Antibody Fv designs against toxin HicA

The surface of interest on toxin HicA from Actinomycetota spans a lysine-rich N-terminal helix, the loop after it, and neighboring strands that mix charged and hydrophobic side chains. All structures and outcomes described here come from computation, and none has been measured.

Target sequence: MVKRKALLKEIDEFAKSRGVVAQITEGGSHTKFRVGENTTTVPRHSEIGENLAKAIRKQIGMEKKK

Starting Fv: VH: QVQLVQSGAEVKKPGSSVKVSCKASGGTLSRDLISWVRQAPGQGLEWMGWILDYLGMDNYAQKFQGRVIITADESSNTAYMELNSLKSEDTAVYYCAKGRRLRYGGGRYSFSLIFDIWGQGTMVTVSS VL: DIVLTQTPLSLPVSLGDQASISCRSSQSLVDDDGNNHLHWYLQKPGQSPKLLIYKASNRFSGVPDRFSGSGSGTDFTLKISRVEAEDLGVYFCSQGFNGNEFTFGAGTKLELK

Co-folded model of the target and the binder:
Amino acid sequence: MVKRKALLKEIDEFAKSRGVVAQITEGGSHTKFRVGENTTTVPRHSEIGENLAKAIRKQIGMEKKK
Amino acid sequence: QVQLVQSGAEVKKPGSSVKVSCKASGGTLSRDLISWVRQAPGQGLEWMGWILDYLGMDNYAQKFQGRVIITADESSNTAYMELNSLKSEDTAVYYCAKGRRLRYGGGRYSFSLIFDIWGQGTMVTVSS
Amino acid sequence: DIVLTQTPLSLPVSLGDQASISCRSSQSLVDDDGNNHLHWYLQKPGQSPKLLIYKASNRFSGVPDRFSGSGSGTDFTLKISRVEAEDLGVYFCSQGFNGNEFTFGAGTKLELK
Repeated sequence: MVKRKALLKEIDEFAKSRGVVAQITEGGSHTKFRVGENTTTVPRHSEIGENLAKAIRKQIGMEKKK
Repeated sequence: QVQLVQSGAEVKKPGSSVKVSCKASGGTLSRDLISWVRQAPGQGLEWMGWILDYLGMDNYAQKFQGRVIITADESSNTAYMELNSLKSEDTAVYYCAKGRRLRYGGGRYSFSLIFDIWGQGTMVTVSS
Repeated sequence: DIVLTQTPLSLPVSLGDQASISCRSSQSLVDDDGNNHLHWYLQKPGQSPKLLIYKASNRFSGVPDRFSGSGSGTDFTLKISRVEAEDLGVYFCSQGFNGNEFTFGAGTKLELK
């Protein structure tokens, strides 16, 4: 399990490394993030499963496809 | 309606630190973007940084990186700005402000920020 | 960084005058949708700054319609059609491009002759 706030801080740091601040849109059950052209959706649970956290990192562009 | 009330004036010696508080009423501070802006006597406004605590996000002006720490305490609904290694040129009124995020078109940028609610300001005087 | 240059730095007026304040940006503030991310604040004597105009021309809630903003790209203007005593103070333009490069103009003091 990964703490939600820790995963969101990873997204923030990634955006800063690209010279931007992540765009944030709040929904009822989730928060949408955009960094450049990449988007992801993070649930409002205090902890996120490891497989979901891995998918979120990939969707926002932290891990290049190779 | 959110209101921001700051701690009282402080007099500090060079080399010391100051921690200014900003208490919110009428809203949940941890879910708001809270920014700190200062104004030296007779001078303009200078942005220091912001925090968005519930998401673990922050951003600091380059000038203050490493000297300023912005935090929030959800239980007391209070934000703090701590400025270390004080110098006489840090003499200023320090404001907290609630930021509103505006969408920035074009897809490459995160947002544009305006400050729609301001605290009353805290005078910090640094003198030997 | 983005430098905002305000003119004039001091603007003496009589009540009822029209006032015009200029802000020039060192870089374009227009986004791809055509929105200009230049904002205006008023700081009345002894008070905190207050938001007046956002995105160049939008009046914030409670701002009288005698205030109008215009401009695009790098050149922006704030106009007051009929100055009232409550309008005296210092006007700042600002930009918050990318959420990490916030700058303010030096201010324009609107004061009685």

Numbering runs sequentially along each chain rather than by an antibody scheme. Each step modifies the template, meaning the best design so far. The starting Fv has no reliable modelled placement on the target.

Step 1. Heavy-chain M to V at position 57 and Y to R at 104, with light-chain G to T at 99, are predicted to impair binding. The substitutions shorten a hydrophobic side chain in CDR-H2, add charge to CDR-H3 and stiffen CDR-L3. Neither design docks convincingly, so contacts cannot explain the difference. The template stays.

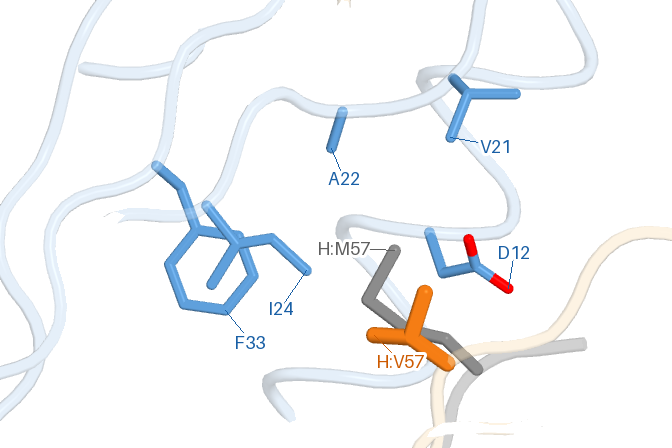
Heavy-chain M to V at 57 near target D12, V21, I24 and F33, with the old side chain gray, the new one orange and target residues blue. Throughout, dashed lines are the polar contacts of just the one model drawn; a bond that most other predictions lack is treated as absent in the text.

Step 2. Heavy-chain D to K at position 58 and F to A at 111, with light-chain N to F at 98, give a poorer predicted binder. A CDR-H2 charge is reversed and CDR-H3 loses a ring, but there is again no dependable interface to interpret.

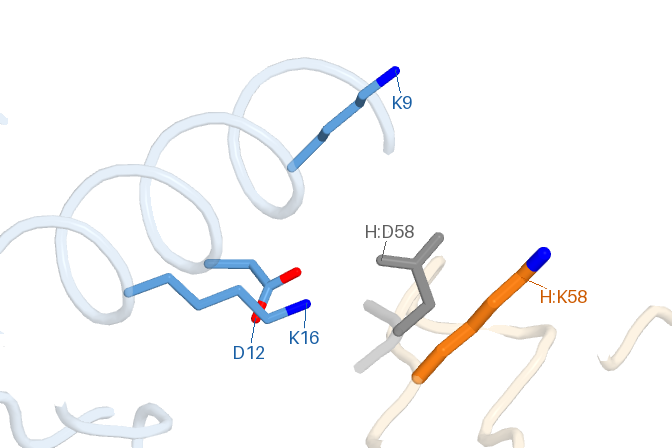
Heavy-chain D to K at 58 near target K9, D12 and K16.

Step 3. With heavy-chain R to D at position 108, S to I at 110 and F to Y at 111, the design is inferior by the score. This more acidic CDR-H3 still finds no settled position, and the starting Fv remains the template.

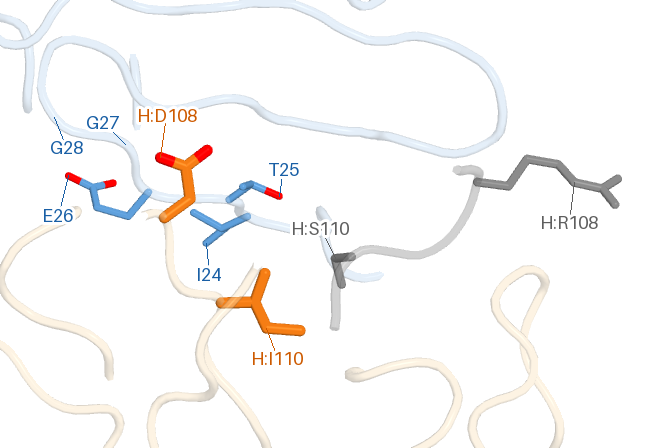
Heavy-chain R to D at 108 and S to I at 110, superimposed near target I24, T25 and E26.

Step 4. Heavy-chain L to N at position 113, with light-chain D to L at 32 and F to L at 97, is predicted to improve binding greatly. A well-defined complex appears, yet the new side chains hardly take part. Light-chain L32 grazes target R34, and the other two make no lasting contact. The effect may be indirect, through loop shape, and cannot be assigned to one substitution. All three enter the template, in which CDR-H2 lies against the target helix and CDR-H3 runs along target I24 to E26.

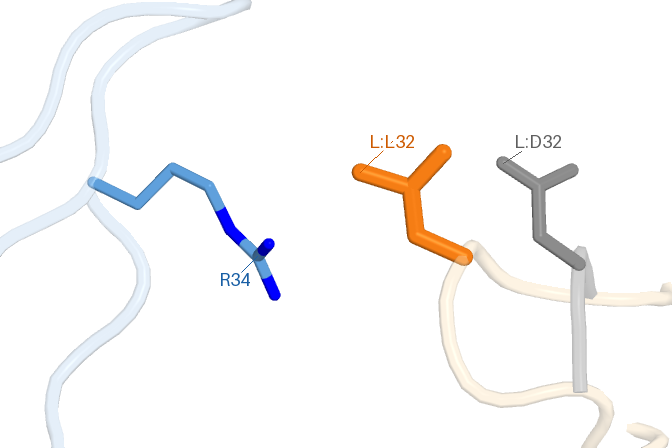
Light-chain D to L at 32, superimposed near target R34.

Step 5. Heavy-chain D to S at position 58, Y to F at 109 and F to N at 111 are expected to make a much weaker binder. In the template, heavy-chain D58 forms salt bridges with target K9 and K16, despite lying near the like-charged target D12. Heavy-chain F111 rests against target I24 and E26. Serine lacks the charge and asparagine the broad nonpolar face, which may be why the defined complex disappears. The template is kept.

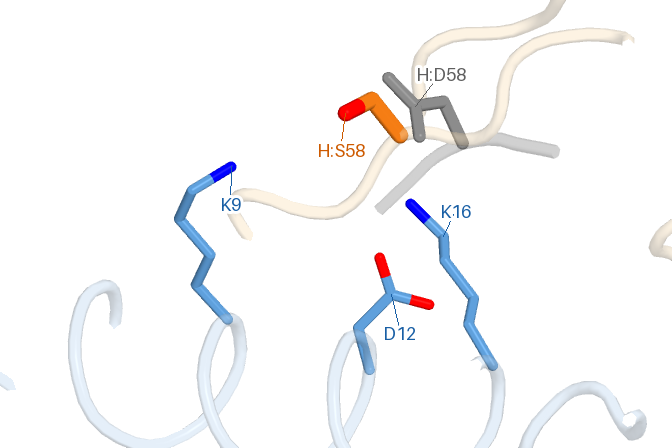
Heavy-chain D to S at 58 near target K9, D12 and K16.

Step 6. The variant with heavy-chain L to F at position 52, L to I at 55 and G to E at 56 is a poorer predicted binder. It docks differently. Heavy-chain L55 sits against target L8 and I24, whereas I55 leans on target E26 and hydrogen-bonds through its backbone to target R4. The backbone bond from heavy-chain G56 to target K9 gives way to glancing contacts with target R4 and K5, and heavy-chain F52 only brushes target E26. Leaving the hydrophobic patch plausibly costs more than these contacts return.

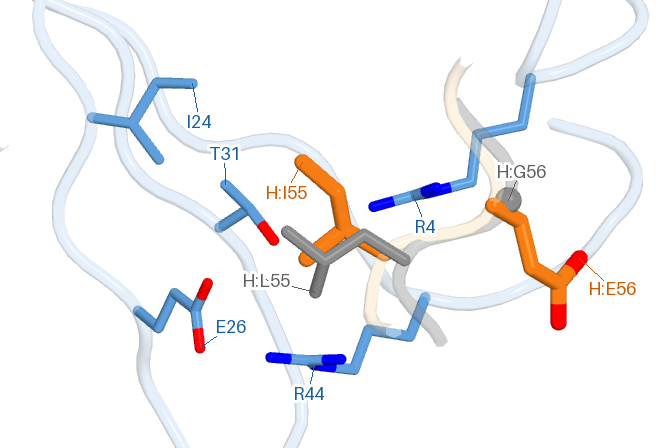
Heavy-chain L to I at 55 and G to E at 56, superimposed near target R4, I24 and E26.

Step 7. Heavy-chain G to R at position 56, D to E at 58 and R to Y at 108 are predicted to impair binding severely. No reliable placement survives. Arginine at 56 brings bulk and positive charge to where glycine's backbone bonds to target K9. Glutamate at 58 keeps the charge but reaches farther, perhaps too far for the lysine pair. Heavy-chain R108 has only marginal contacts to lose.

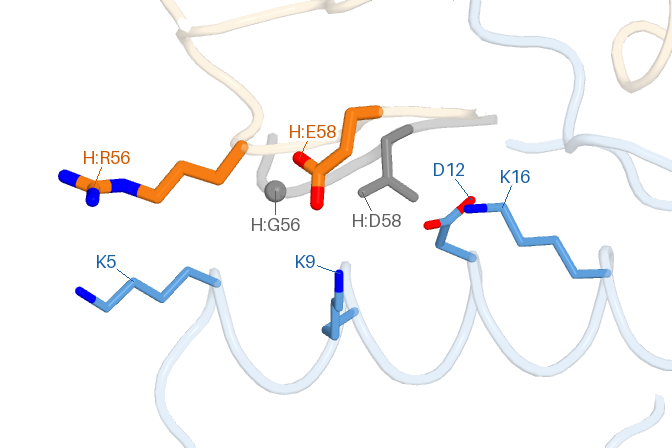
Heavy-chain D to E at 58 and G to R at 56 near target K5, K9, D12 and K16.

Step 8. Heavy-chain G to Y at position 56 and M to K at 57, with light-chain G to V at 99, leave the design far inferior by the score. Heavy-chain M57 nestles against target L8, D12, I24 and F33, a largely nonpolar site where lysine's charge is probably costly. Both glycine replacements also add bulk, against the helix and near target V21. The variant has no settled fit.

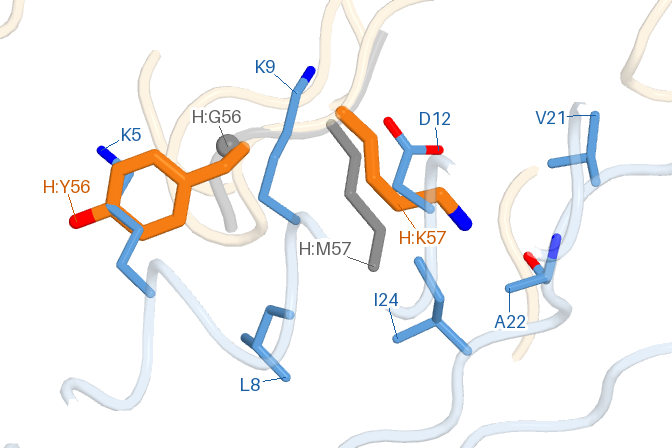
Heavy-chain M to K at 57 and G to Y at 56, overlaid near target K5, L8, K9, D12 and I24.

Step 9. With heavy-chain L to I at position 29 and S to I at 110, plus light-chain L to S at 32, a much weaker binder is expected. Docking becomes uncertain, although the old contacts are slight. Heavy-chain S110 skims target I24 and T25, light-chain L32 skims target R34, and heavy-chain L29 has no stable contact. Isoleucine may crowd the strand, or reversing the hydrophobic character gained at light-chain 32 may matter, but the contacts do not decide it.

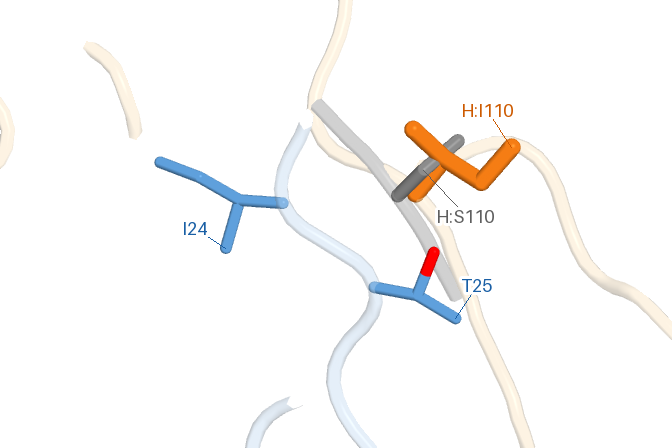
Heavy-chain S to I at 110 near target I24 and T25.

Step 10. Heavy-chain L to R at position 55 and D to G at 58, with light-chain N to T at 100, yield a far poorer predicted binder. The defined interface is lost. Arginine puts charge on the patch formed by target L8 and I24, and glycine cannot form the salt bridges. Light-chain N100, which touches target V21 and hydrogen-bonds to the backbone of target G19, is also replaced. Any of these could contribute.

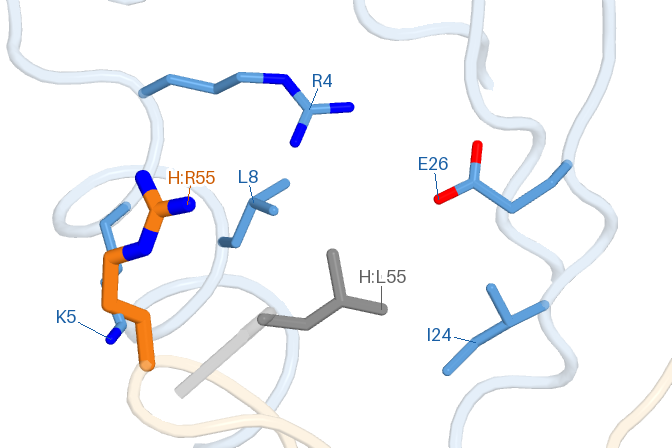
Heavy-chain L to R at 55, overlaid near target R4, K5, L8 and I24.

Step 11. Heavy-chain R to P at position 31 and Y to L at 54, with light-chain D to G at 33, are predicted to impair binding sharply. Removing heavy-chain R31 should relieve repulsion from target R44, but proline may distort CDR-H1. Leucine cannot make the hydrogen bond from heavy-chain Y54 to target E26, and light-chain D33 has no consistent contact. The variant does not dock reliably, and the cause is unresolved.

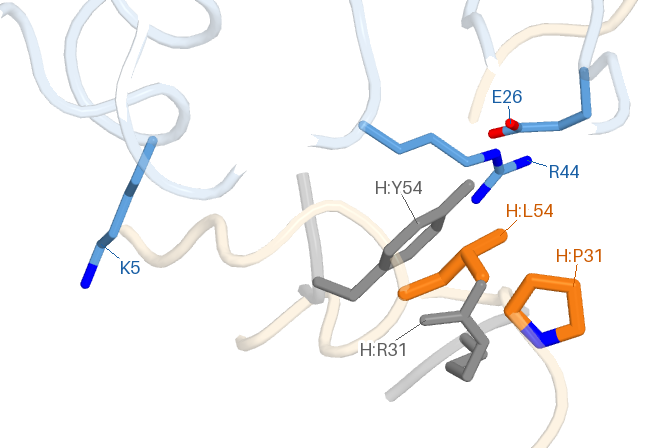
Heavy-chain Y to L at 54 and R to P at 31 near target K5, E26 and R44.

Step 12. The design with heavy-chain D to H at position 58 and Y to R at 109, plus light-chain D to Y at 33, is far inferior by the score. Histidine offers target K9 and K16 no negative charge. Heavy-chain Y109 lies against target E26 and pairs with it backbone to backbone. Arginine might seem a natural partner for that glutamate, but no credible complex forms.

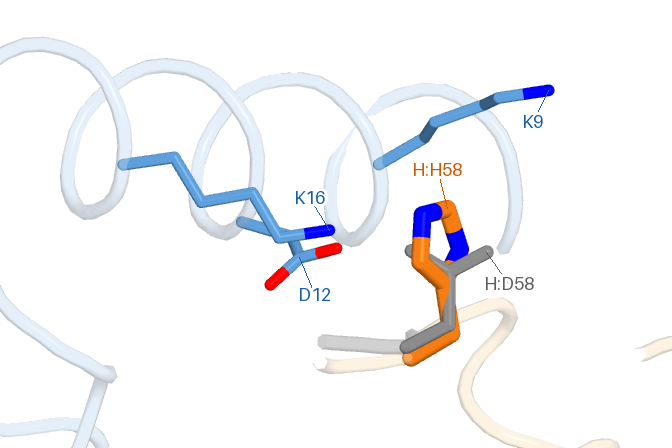
Heavy-chain D to H at 58 near target K9, D12 and K16.

Step 13. Heavy-chain D to S at position 53, Y to S at 54 and Y to R at 109 are expected to give a much weaker binder. An acid whose backbone bonds to target K5 is removed, along with both tyrosines that meet target E26. With so much altered, the loss of a defined fit has no single explanation. The template from step 4 stays.

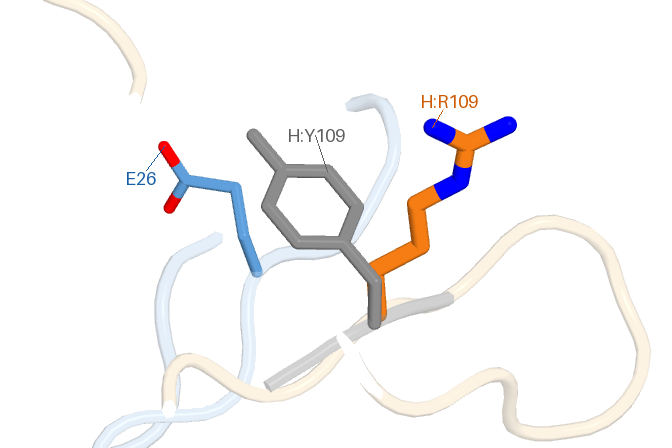
Heavy-chain Y to R at 109 near target E26.

Step 14. Heavy-chain R to E at position 108, S to T at 110 and F to Y at 111 are predicted to improve binding. Where arginine only skirts the strand, heavy-chain E108 lies on target T25 and forms a salt bridge with target K32. Heavy-chain T110 hydrogen-bonds to the backbone of target I24. Heavy-chain Y111 keeps the ring contacts with target I24 and E26 and adds a hydrogen bond to E26, while heavy-chain Y54 loses its own. These gains probably share the credit, and all three substitutions join the template. Step 3 also has an acid at 108 and tyrosine at 111, but with isoleucine at 110 and on a template that does not dock reliably.

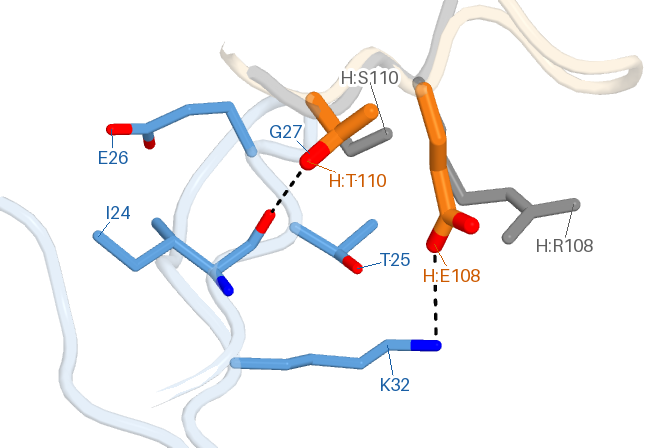
Heavy-chain R to E at 108 and S to T at 110 near target I24, T25, E26 and K32.

Step 15. Heavy-chain L to K at position 55, G to N at 56 and E to L at 108 produce a far poorer predicted binder. Leucine cannot keep the salt bridge to target K32, lysine brings charge to target L8 and I24, and asparagine adds bulk beside the helix. Together they leave no dependable complex.

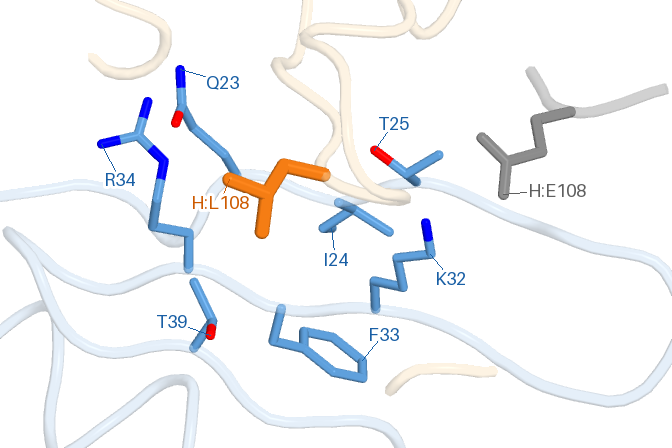
Heavy-chain E to L at 108, overlaid near target I24, T25 and K32.

Step 16. With heavy-chain D to E at position 58, N to D at 59 and G to Q at 107, the design is far inferior by the score. Heavy-chain D58 here has its salt bridges plus backbone bonds to target D12 and K16, while heavy-chain N59 and G107 touch the target only lightly. Docking is lost despite the extra acid, suggesting that geometry matters as well as charge.

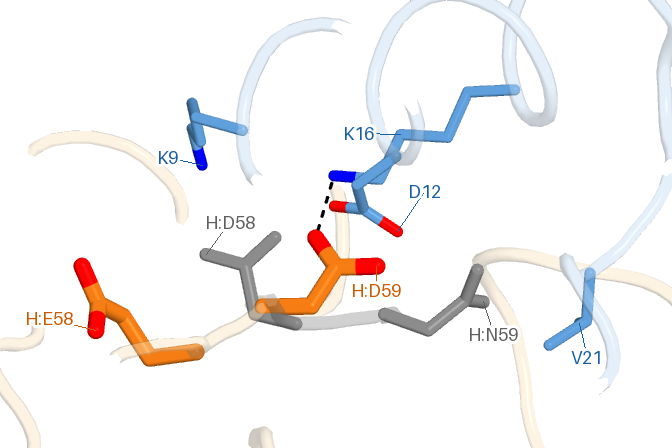
Heavy-chain D to E at 58 and N to D at 59 near target K9, D12, K16 and V21.

Step 17. Heavy-chain L to I at position 29 and Y to S at 54, with light-chain E to N at 101, are expected to make a stronger binder. Heavy-chain Y54 by now only brushes target R4, K5, E26 and R44, and serine keeps just a light touch on K5. The other two positions make no lasting contact before or after, so contacts do not account for the gain. All three are carried forward. Both heavy-chain substitutions also appear in losing variants, in steps 9 and 13, where their companions or the older template may be responsible.

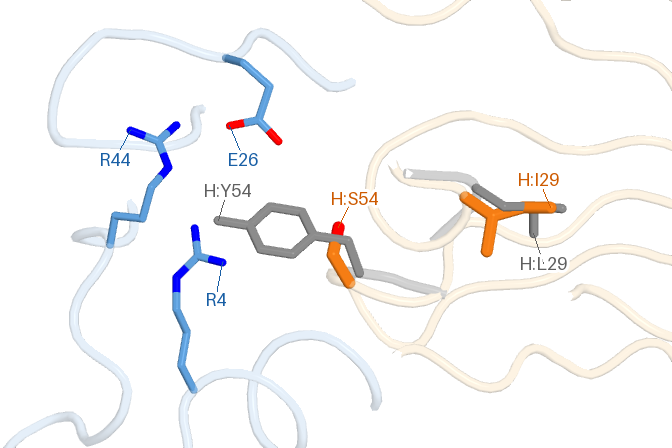
Heavy-chain Y to S at 54 and L to I at 29 near target R4, E26 and R44.

Step 18. Heavy-chain D to L at position 53, S to T at 54 and Y to I at 109 are predicted to impair binding greatly. In this template heavy-chain D53 forms a salt bridge as well as a backbone bond with target K5, and leucine cannot supply the charge. Isoleucine also removes the ring lying on target E26. Either could explain why the variant has no reliable placement.

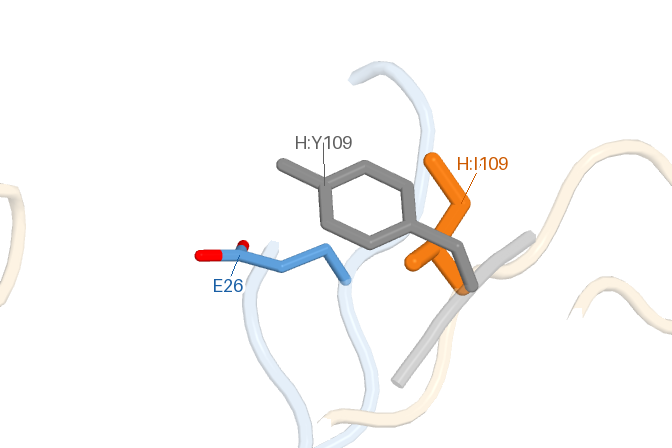
Heavy-chain Y to I at 109 near target E26.

The best design is the template from step 17, which combines the substitutions of steps 4, 14 and 17. It has a confidently modelled interface and is a far better predicted binder than the starting Fv.

Final Fv: VH: QVQLVQSGAEVKKPGSSVKVSCKASGGTISRDLISWVRQAPGQGLEWMGWILDSLGMDNYAQKFQGRVIITADESSNTAYMELNSLKSEDTAVYYCAKGRRLRYGGGEYTYSNIFDIWGQGTMVTVSS VL: DIVLTQTPLSLPVSLGDQASISCRSSQSLVDLDGNNHLHWYLQKPGQSPKLLIYKASNRFSGVPDRFSGSGSGTDFTLKISRVEAEDLGVYFCSQGLNGNNFTFGAGTKLELK

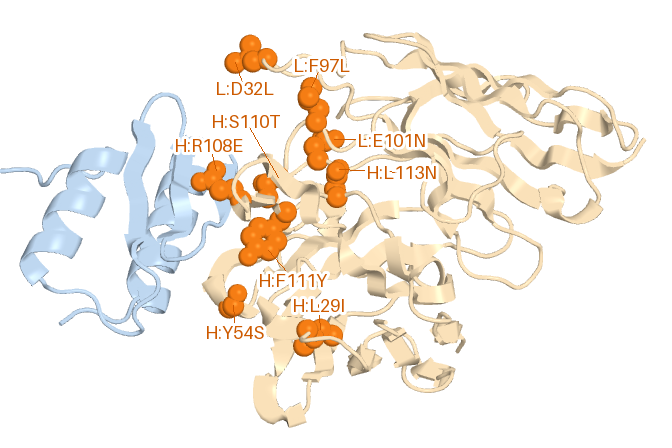
The final complex, with the target pale blue, the binder pale orange and side chains that differ from the start as orange spheres.

Against this target, the predictions favor a hydrophobic center flanked by acids. Heavy-chain L55 and M57 cover target L8, I11, I24 and F33, while heavy-chain W50 and light-chain N100 rest on target V21. Heavy-chain D53 pairs with target K5, D58 with target K9 and K16, and E108 with target K32. Along the strand, the favored heavy-chain residues are tyrosine at 109 against target E26, a small hydroxyl-bearing threonine at 110 for the backbone of target I24, and tyrosine at 111 to both pack and hydrogen-bond.

The predictions disfavor positive charge at heavy-chain 55 and 57, anything larger than glycine at 56, and replacement of D53, D58 or Y109, even by close relatives in the last two cases. Every step combines substitutions, so these preferences are inferences from groups of changes. Positions with little or no target contact also deserve attention, since the step that first yields a defined complex changes only those.